# Substitutions in a nanobody against a bacterial cysteine-rich domain-containing protein

The target, a bacterial cysteine-rich domain-containing protein: MHPLIDKQTVKLIRQTGATFANAPDRKEILEQHGLPCDQKAENVIVTGCQILPAMPRVLQALAWVFDRAGFSYTFLSEEYCCGNNLYRPAIKAKDQEALAECQDLSKAFVEQNINKARQLGASRLVIFCSPCYPIYKHAFPDENIVFYPTAIEECLPSLERDMDIDYYAGCYRLHKKFAPVPMDLKGVSKCFSKIKGLGVHSISAPQCCYKPEGAAHMMNSVQTRTMVHVCTGCYFQALMNAPKDEKEPLNILMLPEFIDNILQEAKS

The starting nanobody, numbered sequentially along its chain: QVQLVESGGALVQPGGSLRLSCAASGFTFRFWESRWYRQAPGKEREWVAGMNPFTGSTSYEDSVKGRFTISRDDARNTVYLQMNSLKPEDTAVYYCNVIGDFGYWGQGTQVTVSS

All structures and outcomes here are computed predictions that no experiment has verified.

## W32F

Problem: In the binder's CDR1, W32 rests against target Q50 and F236. Suppose we swap in W32F. Is that a predicted upgrade for binding?

Solution: No, a downgrade, and the parent sequence stays. The mutant cannot be placed reliably on the target, perhaps because the smaller ring spans those two residues poorly.

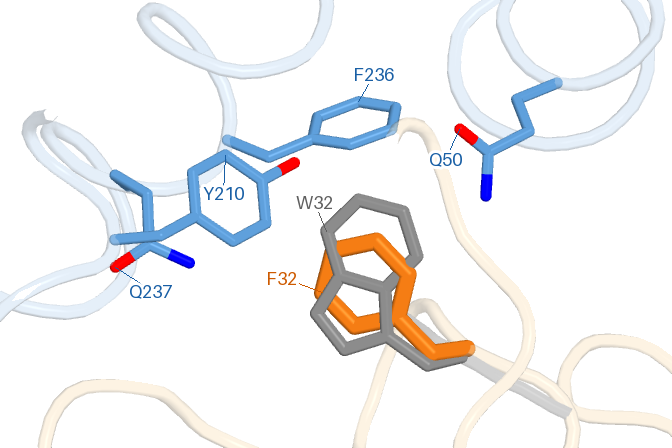
W32F near target Q50 and F236, with the old side chain gray, the new one orange and target residues blue. Only one of the repeated predictions is pictured each time, with dashes for its possible hydrogen bonds; some don't hold up in repeat predictions, and the text doesn't count them.

## G100A+Y104W

Problem: In CDR3, G100 grazes target N85, and Y104 grazes target R88 and Y210. Briefly: G100A+Y104W and predicted binding?

Solution: It improves, and this mutant becomes the parent sequence. A100 makes only light contact, while W104 lies against target R88, L174, C208 and Y210. Binder I99, D101 and F102 also gain contacts. The broader ring probably covers more surface and alanine may stiffen the loop, but their contributions cannot be separated.

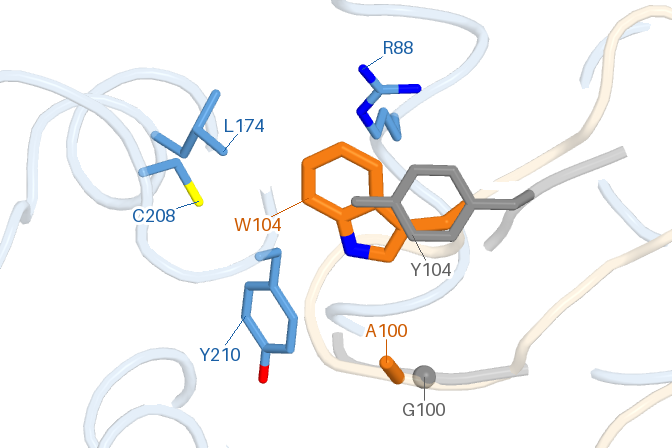
G100A+Y104W beside target R88, L174, C208 and Y210.

## T28Y

Problem: T28 in CDR1 leans on target M240. Is T28Y predicted to improve on the parent sequence?

Solution: No, it is a large step backward, and no convincing complex emerges. A tyrosine ring may be too bulky where threonine fits.

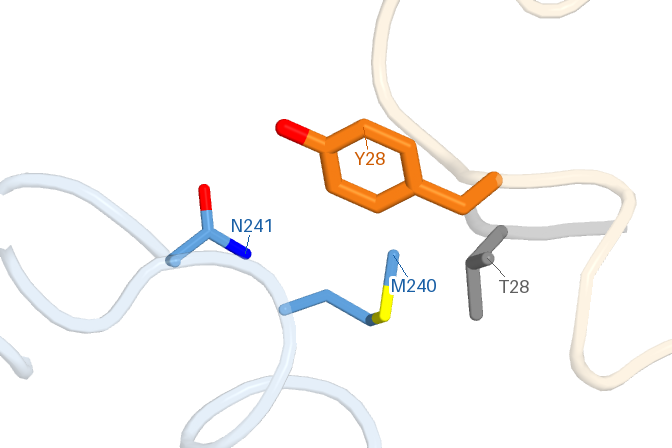
T28Y beside target M240 and N241.

## S59F+F102S

Problem: S59 in CDR2 brushes target A21. F102 in CDR3 nestles among target R88, L174, H175, F178 and Y210, and its backbone hydrogen-bonds to target N84 and R88. Does S59F+F102S compromise recognition?

Solution: Yes, predicted recognition is badly compromised, leaving no dependable pose. Removing a ring from a largely nonpolar pocket is a plausible cause, though the added bulk at 59 may also matter.

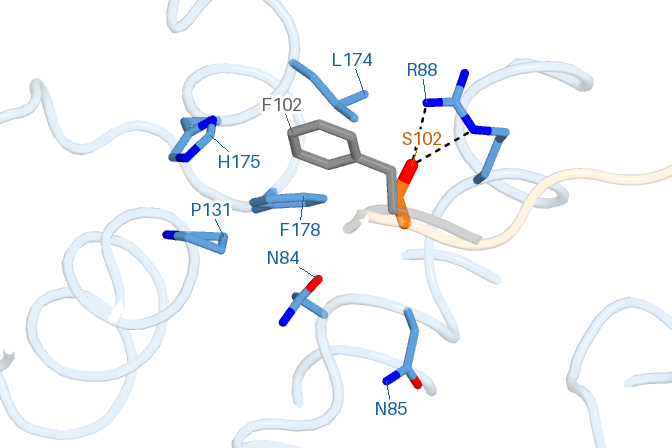
F102S among target R88, L174, H175 and F178.

## F102R

Problem: Now take F102 alone, in that same pocket. How would you characterise the impact of F102R on the bound state?

Solution: The modelled bound state is destabilised. Arginine still lies against target R88, L174 and F178, but loses H175, Y210 and the bond to N84. Its positive charge also sits near that of R88, which probably repels it.

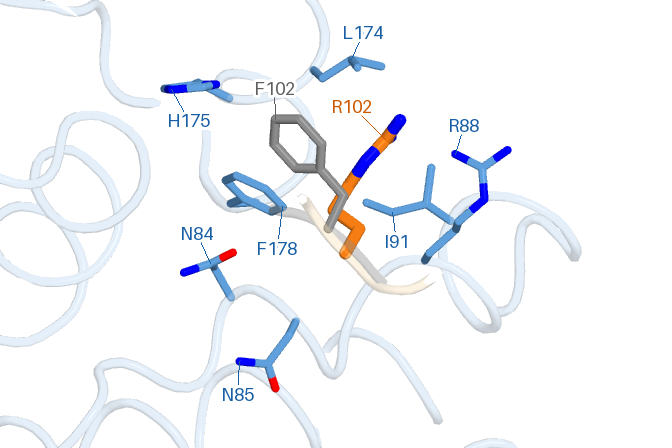
F102R among target N84, R88, L174 and F178.

## F102K

Problem: The parent sequence keeps F102 beside target R88 and L174. Suppose we try F102K. Is that an upgrade?

Solution: No, a large predicted downgrade, with no trustworthy placement. Lysine presumably meets the same repulsion as arginine, and lacks the flat end group that could partly stand in for a ring.

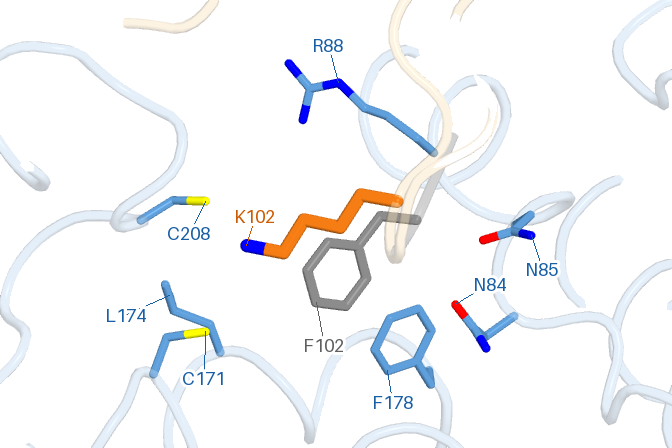
F102K among target R88, L174 and F178.

## N52L

Problem: N52 in CDR2 touches target F20 and hydrogen-bonds to the backbone of target A21 and N22. Briefly, what does N52L do to predicted binding?

Solution: It impairs it severely, and the binder finds no clear pose. Leucine is similar in size, but its side chain cannot hydrogen-bond, so it likely leaves the target's backbone without a partner.

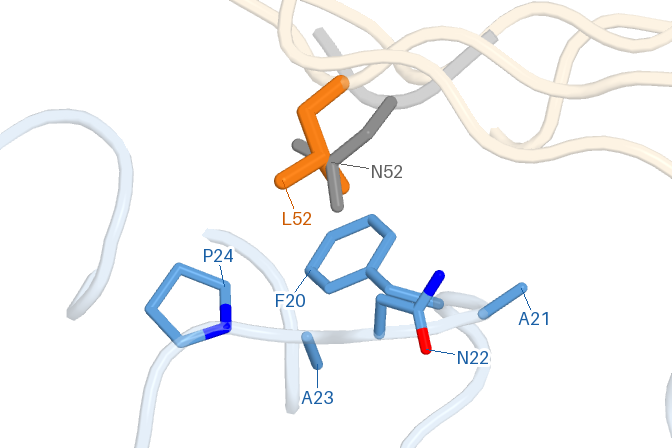
N52L beside target F20, A21 and N22.

## N52L+W104Y

Problem: Binder N52 holds that backbone, while W104 covers the target patch around L174 and Y210. Is N52L+W104Y predicted to be an improvement?

Solution: No, a long step backward, again without a reliable complex. N52L alone already does this, so we learn little about restoring tyrosine.

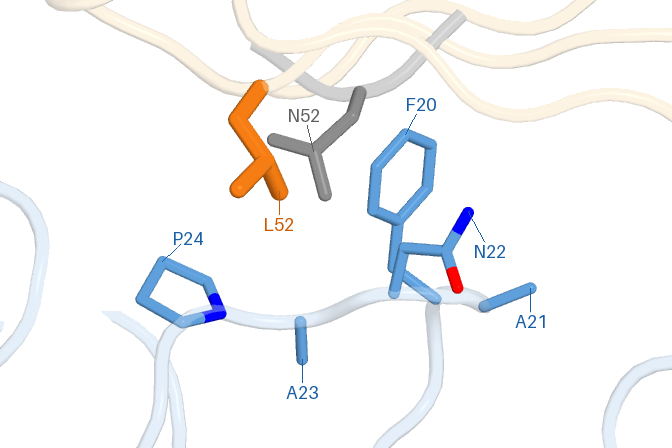
N52L, from the double mutant, beside target F20 through P24.

## N52S+W104Y

Problem: Start from the same two residues and their contacts, but put a small polar side chain at 52. Does N52S+W104Y compromise recognition?

Solution: Yes, predicted recognition suffers greatly. S52 only skims target F20 and A21, and Y104 holds no steady contact. Binder S57 gains contact with target N22, but binder G26 and D101 lose their bonds to target Q237 and Y210. Serine may be too short to replace asparagine, although either substitution could contribute.

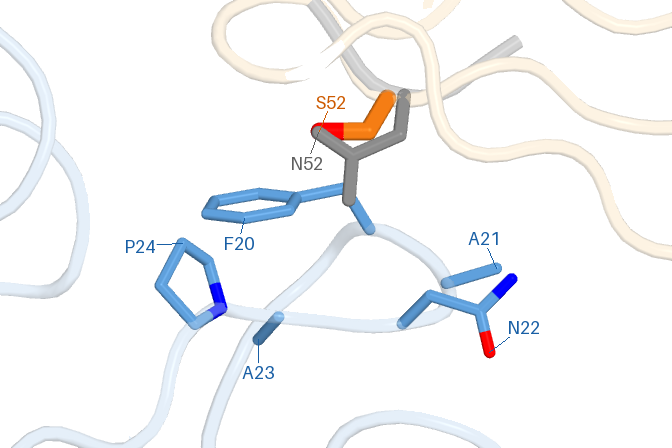
N52S beside target F20, A21 and N22.

## I99V

Problem: I99 in CDR3 sits against target T19 and N85. How would you characterise the impact of I99V?

Solution: The modelled bound state is stabilised, and V99 joins the parent sequence. Valine keeps N85 and gives up T19. A shorter branched side chain may seat the loop more easily, but the contacts do not explain the gain.

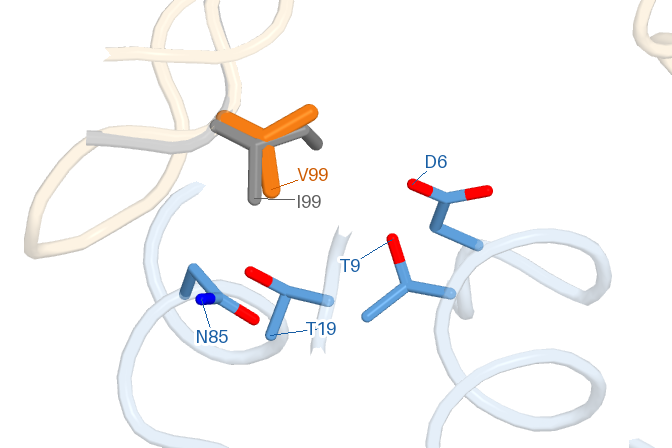
I99V near target T9, T19 and N85.

## D101T+G103E

Problem: In CDR3, D101 touches and hydrogen-bonds to target Y210, while G103 just reaches target N85 and R88. Suppose we swap in D101T+G103E. Is that an upgrade?

Solution: Yes, a predicted upgrade, and both substitutions carry forward. T101 has no lasting contact, but E103 lies along target R88 and K92, forming a salt bridge to R88 and a backbone hydrogen bond to K92. Elsewhere, binder F31 gains a backbone bond to target Q50, while binder G26 loses its bond to target Q237. Pairing an acid with this basic patch probably helps, though neither substitution is tested alone.

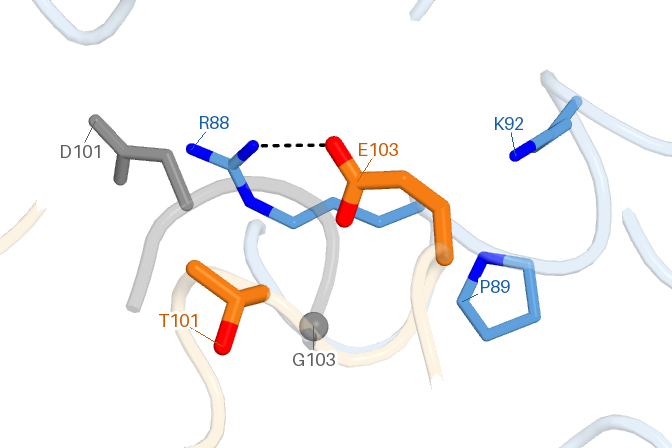
D101T+G103E near target R88, P89 and K92, with the old binder laid onto the new pose.

## S57F+S59Q

Problem: In CDR2, S57 rests on target N22, and S59 lightly touches target A21 and N22. Briefly: S57F+S59Q and predicted binding?

Solution: It is sharply impaired. Both new side chains meet target A21, and F57 also meets N22. However, binder F31 loses its bond to target Q50, and framework Y37 no longer presses on target D6. The extra bulk may nudge the binder out of position, so more local contact need not mean a better interface.

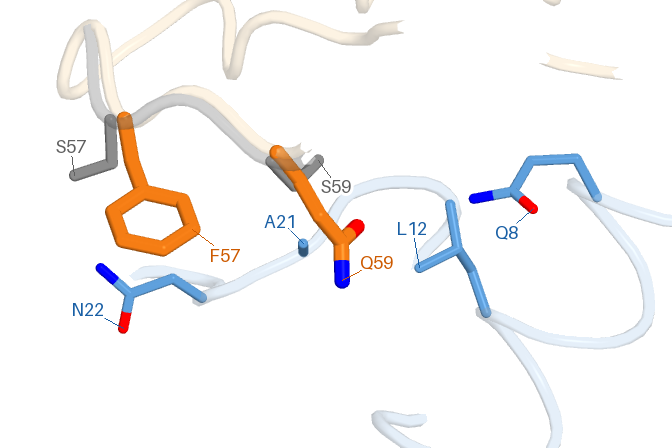
S57F+S59Q near target Q8, L12, A21 and N22.

## F31E+E33I

Problem: In CDR1, F31 lies on target F236 and bonds through its backbone to target Q50. E33 touches target F20 and hydrogen-bonds to the backbone of target A21. Is F31E+E33I predicted to improve on the parent sequence?

Solution: No, it is a major step backward, with no credible pose. One substitution puts charge against a nonpolar surface and the other removes a hydrogen-bonding group. Either could be responsible.

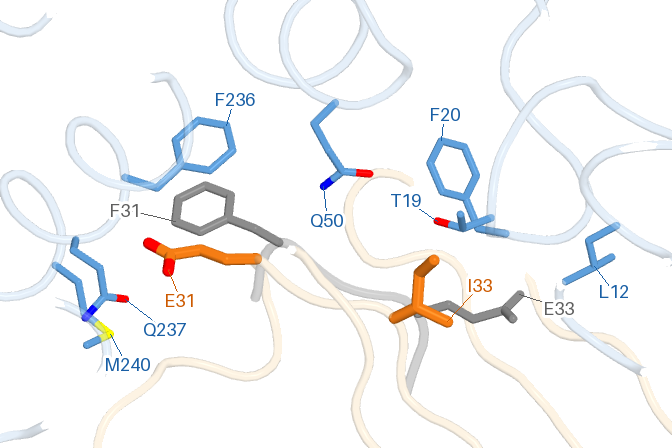
F31E+E33I laid onto the earlier pose, near target F20, Q50 and F236.

## R35I

Problem: R35 in CDR1 forms a salt bridge with target D6 and hydrogen-bonds to target T9 and the T19 backbone. Does R35I compromise recognition?

Solution: Yes, predicted recognition is severely compromised, and the binder's placement becomes uncertain. Short, nonpolar isoleucine can supply none of those bonds, which likely explains the loss.

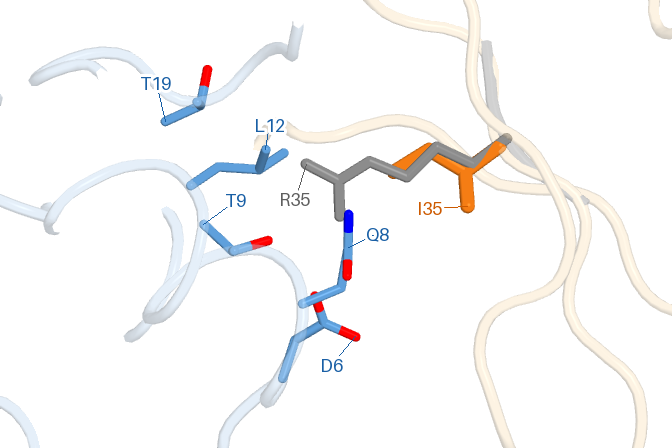
R35I laid onto the earlier pose, near target D6, T9 and T19.

## N52F+P53E

Problem: In CDR2, N52 bonds to the backbone of target A21 and N22, and binder P53 rests on target F20. How would you characterise the impact of N52F+P53E?

Solution: The modelled bound state is strongly destabilised, with no well-defined pose. That fits the other mutants lacking N52, although trading a rigid proline for a charge beside F20 could also hurt.

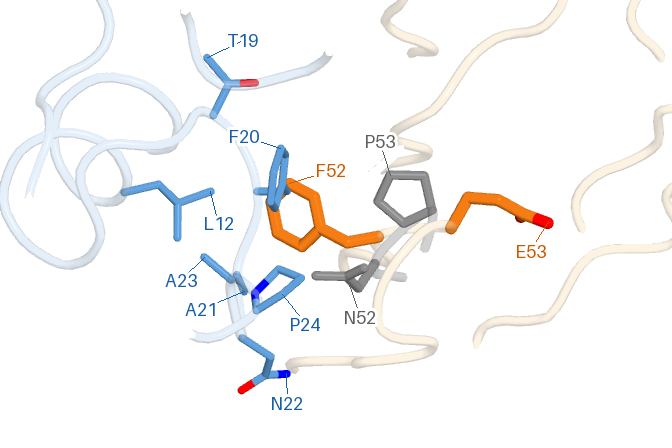
N52F+P53E laid onto the earlier pose, near target F20, A21 and N22.

## F102L

Problem: In the current parent sequence, F102 of CDR3 has left its earlier pocket and lies against target D6 and P89. Suppose we swap in F102L. Is that an upgrade?

Solution: Yes, a predicted upgrade, and it is kept. Leucine touches the same two residues, so the contacts alone give no reason. It may fit this site more comfortably while staying nonpolar. The earlier serine, arginine and lysine were tried in different surroundings, so they are not direct comparisons.

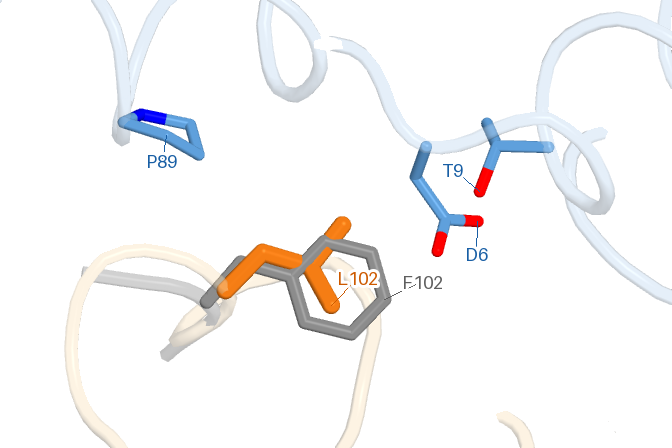
F102L near target D6, T9 and P89.

## G100A+Y104W+I99V+D101T+G103E+F102L

The best design carries these substitutions, all in CDR3, and is predicted to bind far better than the starting nanobody, with a confidently modelled interface.

Its sequence: QVQLVESGGALVQPGGSLRLSCAASGFTFRFWESRWYRQAPGKEREWVAGMNPFTGSTSYEDSVKGRFTISRDDARNTVYLQMNSLKPEDTAVYYCNVVATLEWWGQGTQVTVSS

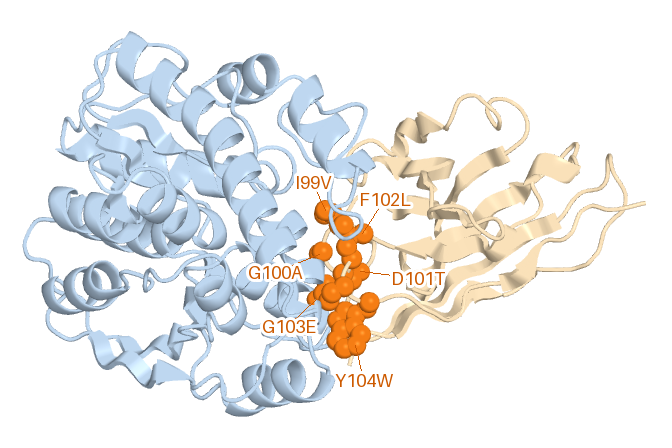
The final complex, with the target pale blue, the binder pale orange and side chains that differ from the start as orange spheres.

So what does this target want from a binder? The predictions favor keeping two polar anchors: R35 for target D6, T9 and T19, and N52 for the backbone of target A21 and N22. Nearby, they favor tryptophan at binder position 32 and compact threonine at 28. Binder F31, E33, P53 and the serines at 57 and 59 also look worth keeping, though they change only in pairs.

In CDR3, the predictions favor moderately sized nonpolar side chains: valine at 99 against target N85, and leucine at 102 against target D6 and P89. Glutamate at 103, facing target R88 and K92, is favored together with T101. A100 and W104 are likewise favored as a pair, although W104 is not among the final interface's main contacts.

The predictions argue against replacing the polar anchors with nonpolar residues, placing positive charge near target R88, and adding bulk at binder position 28 or at 57 and 59 together.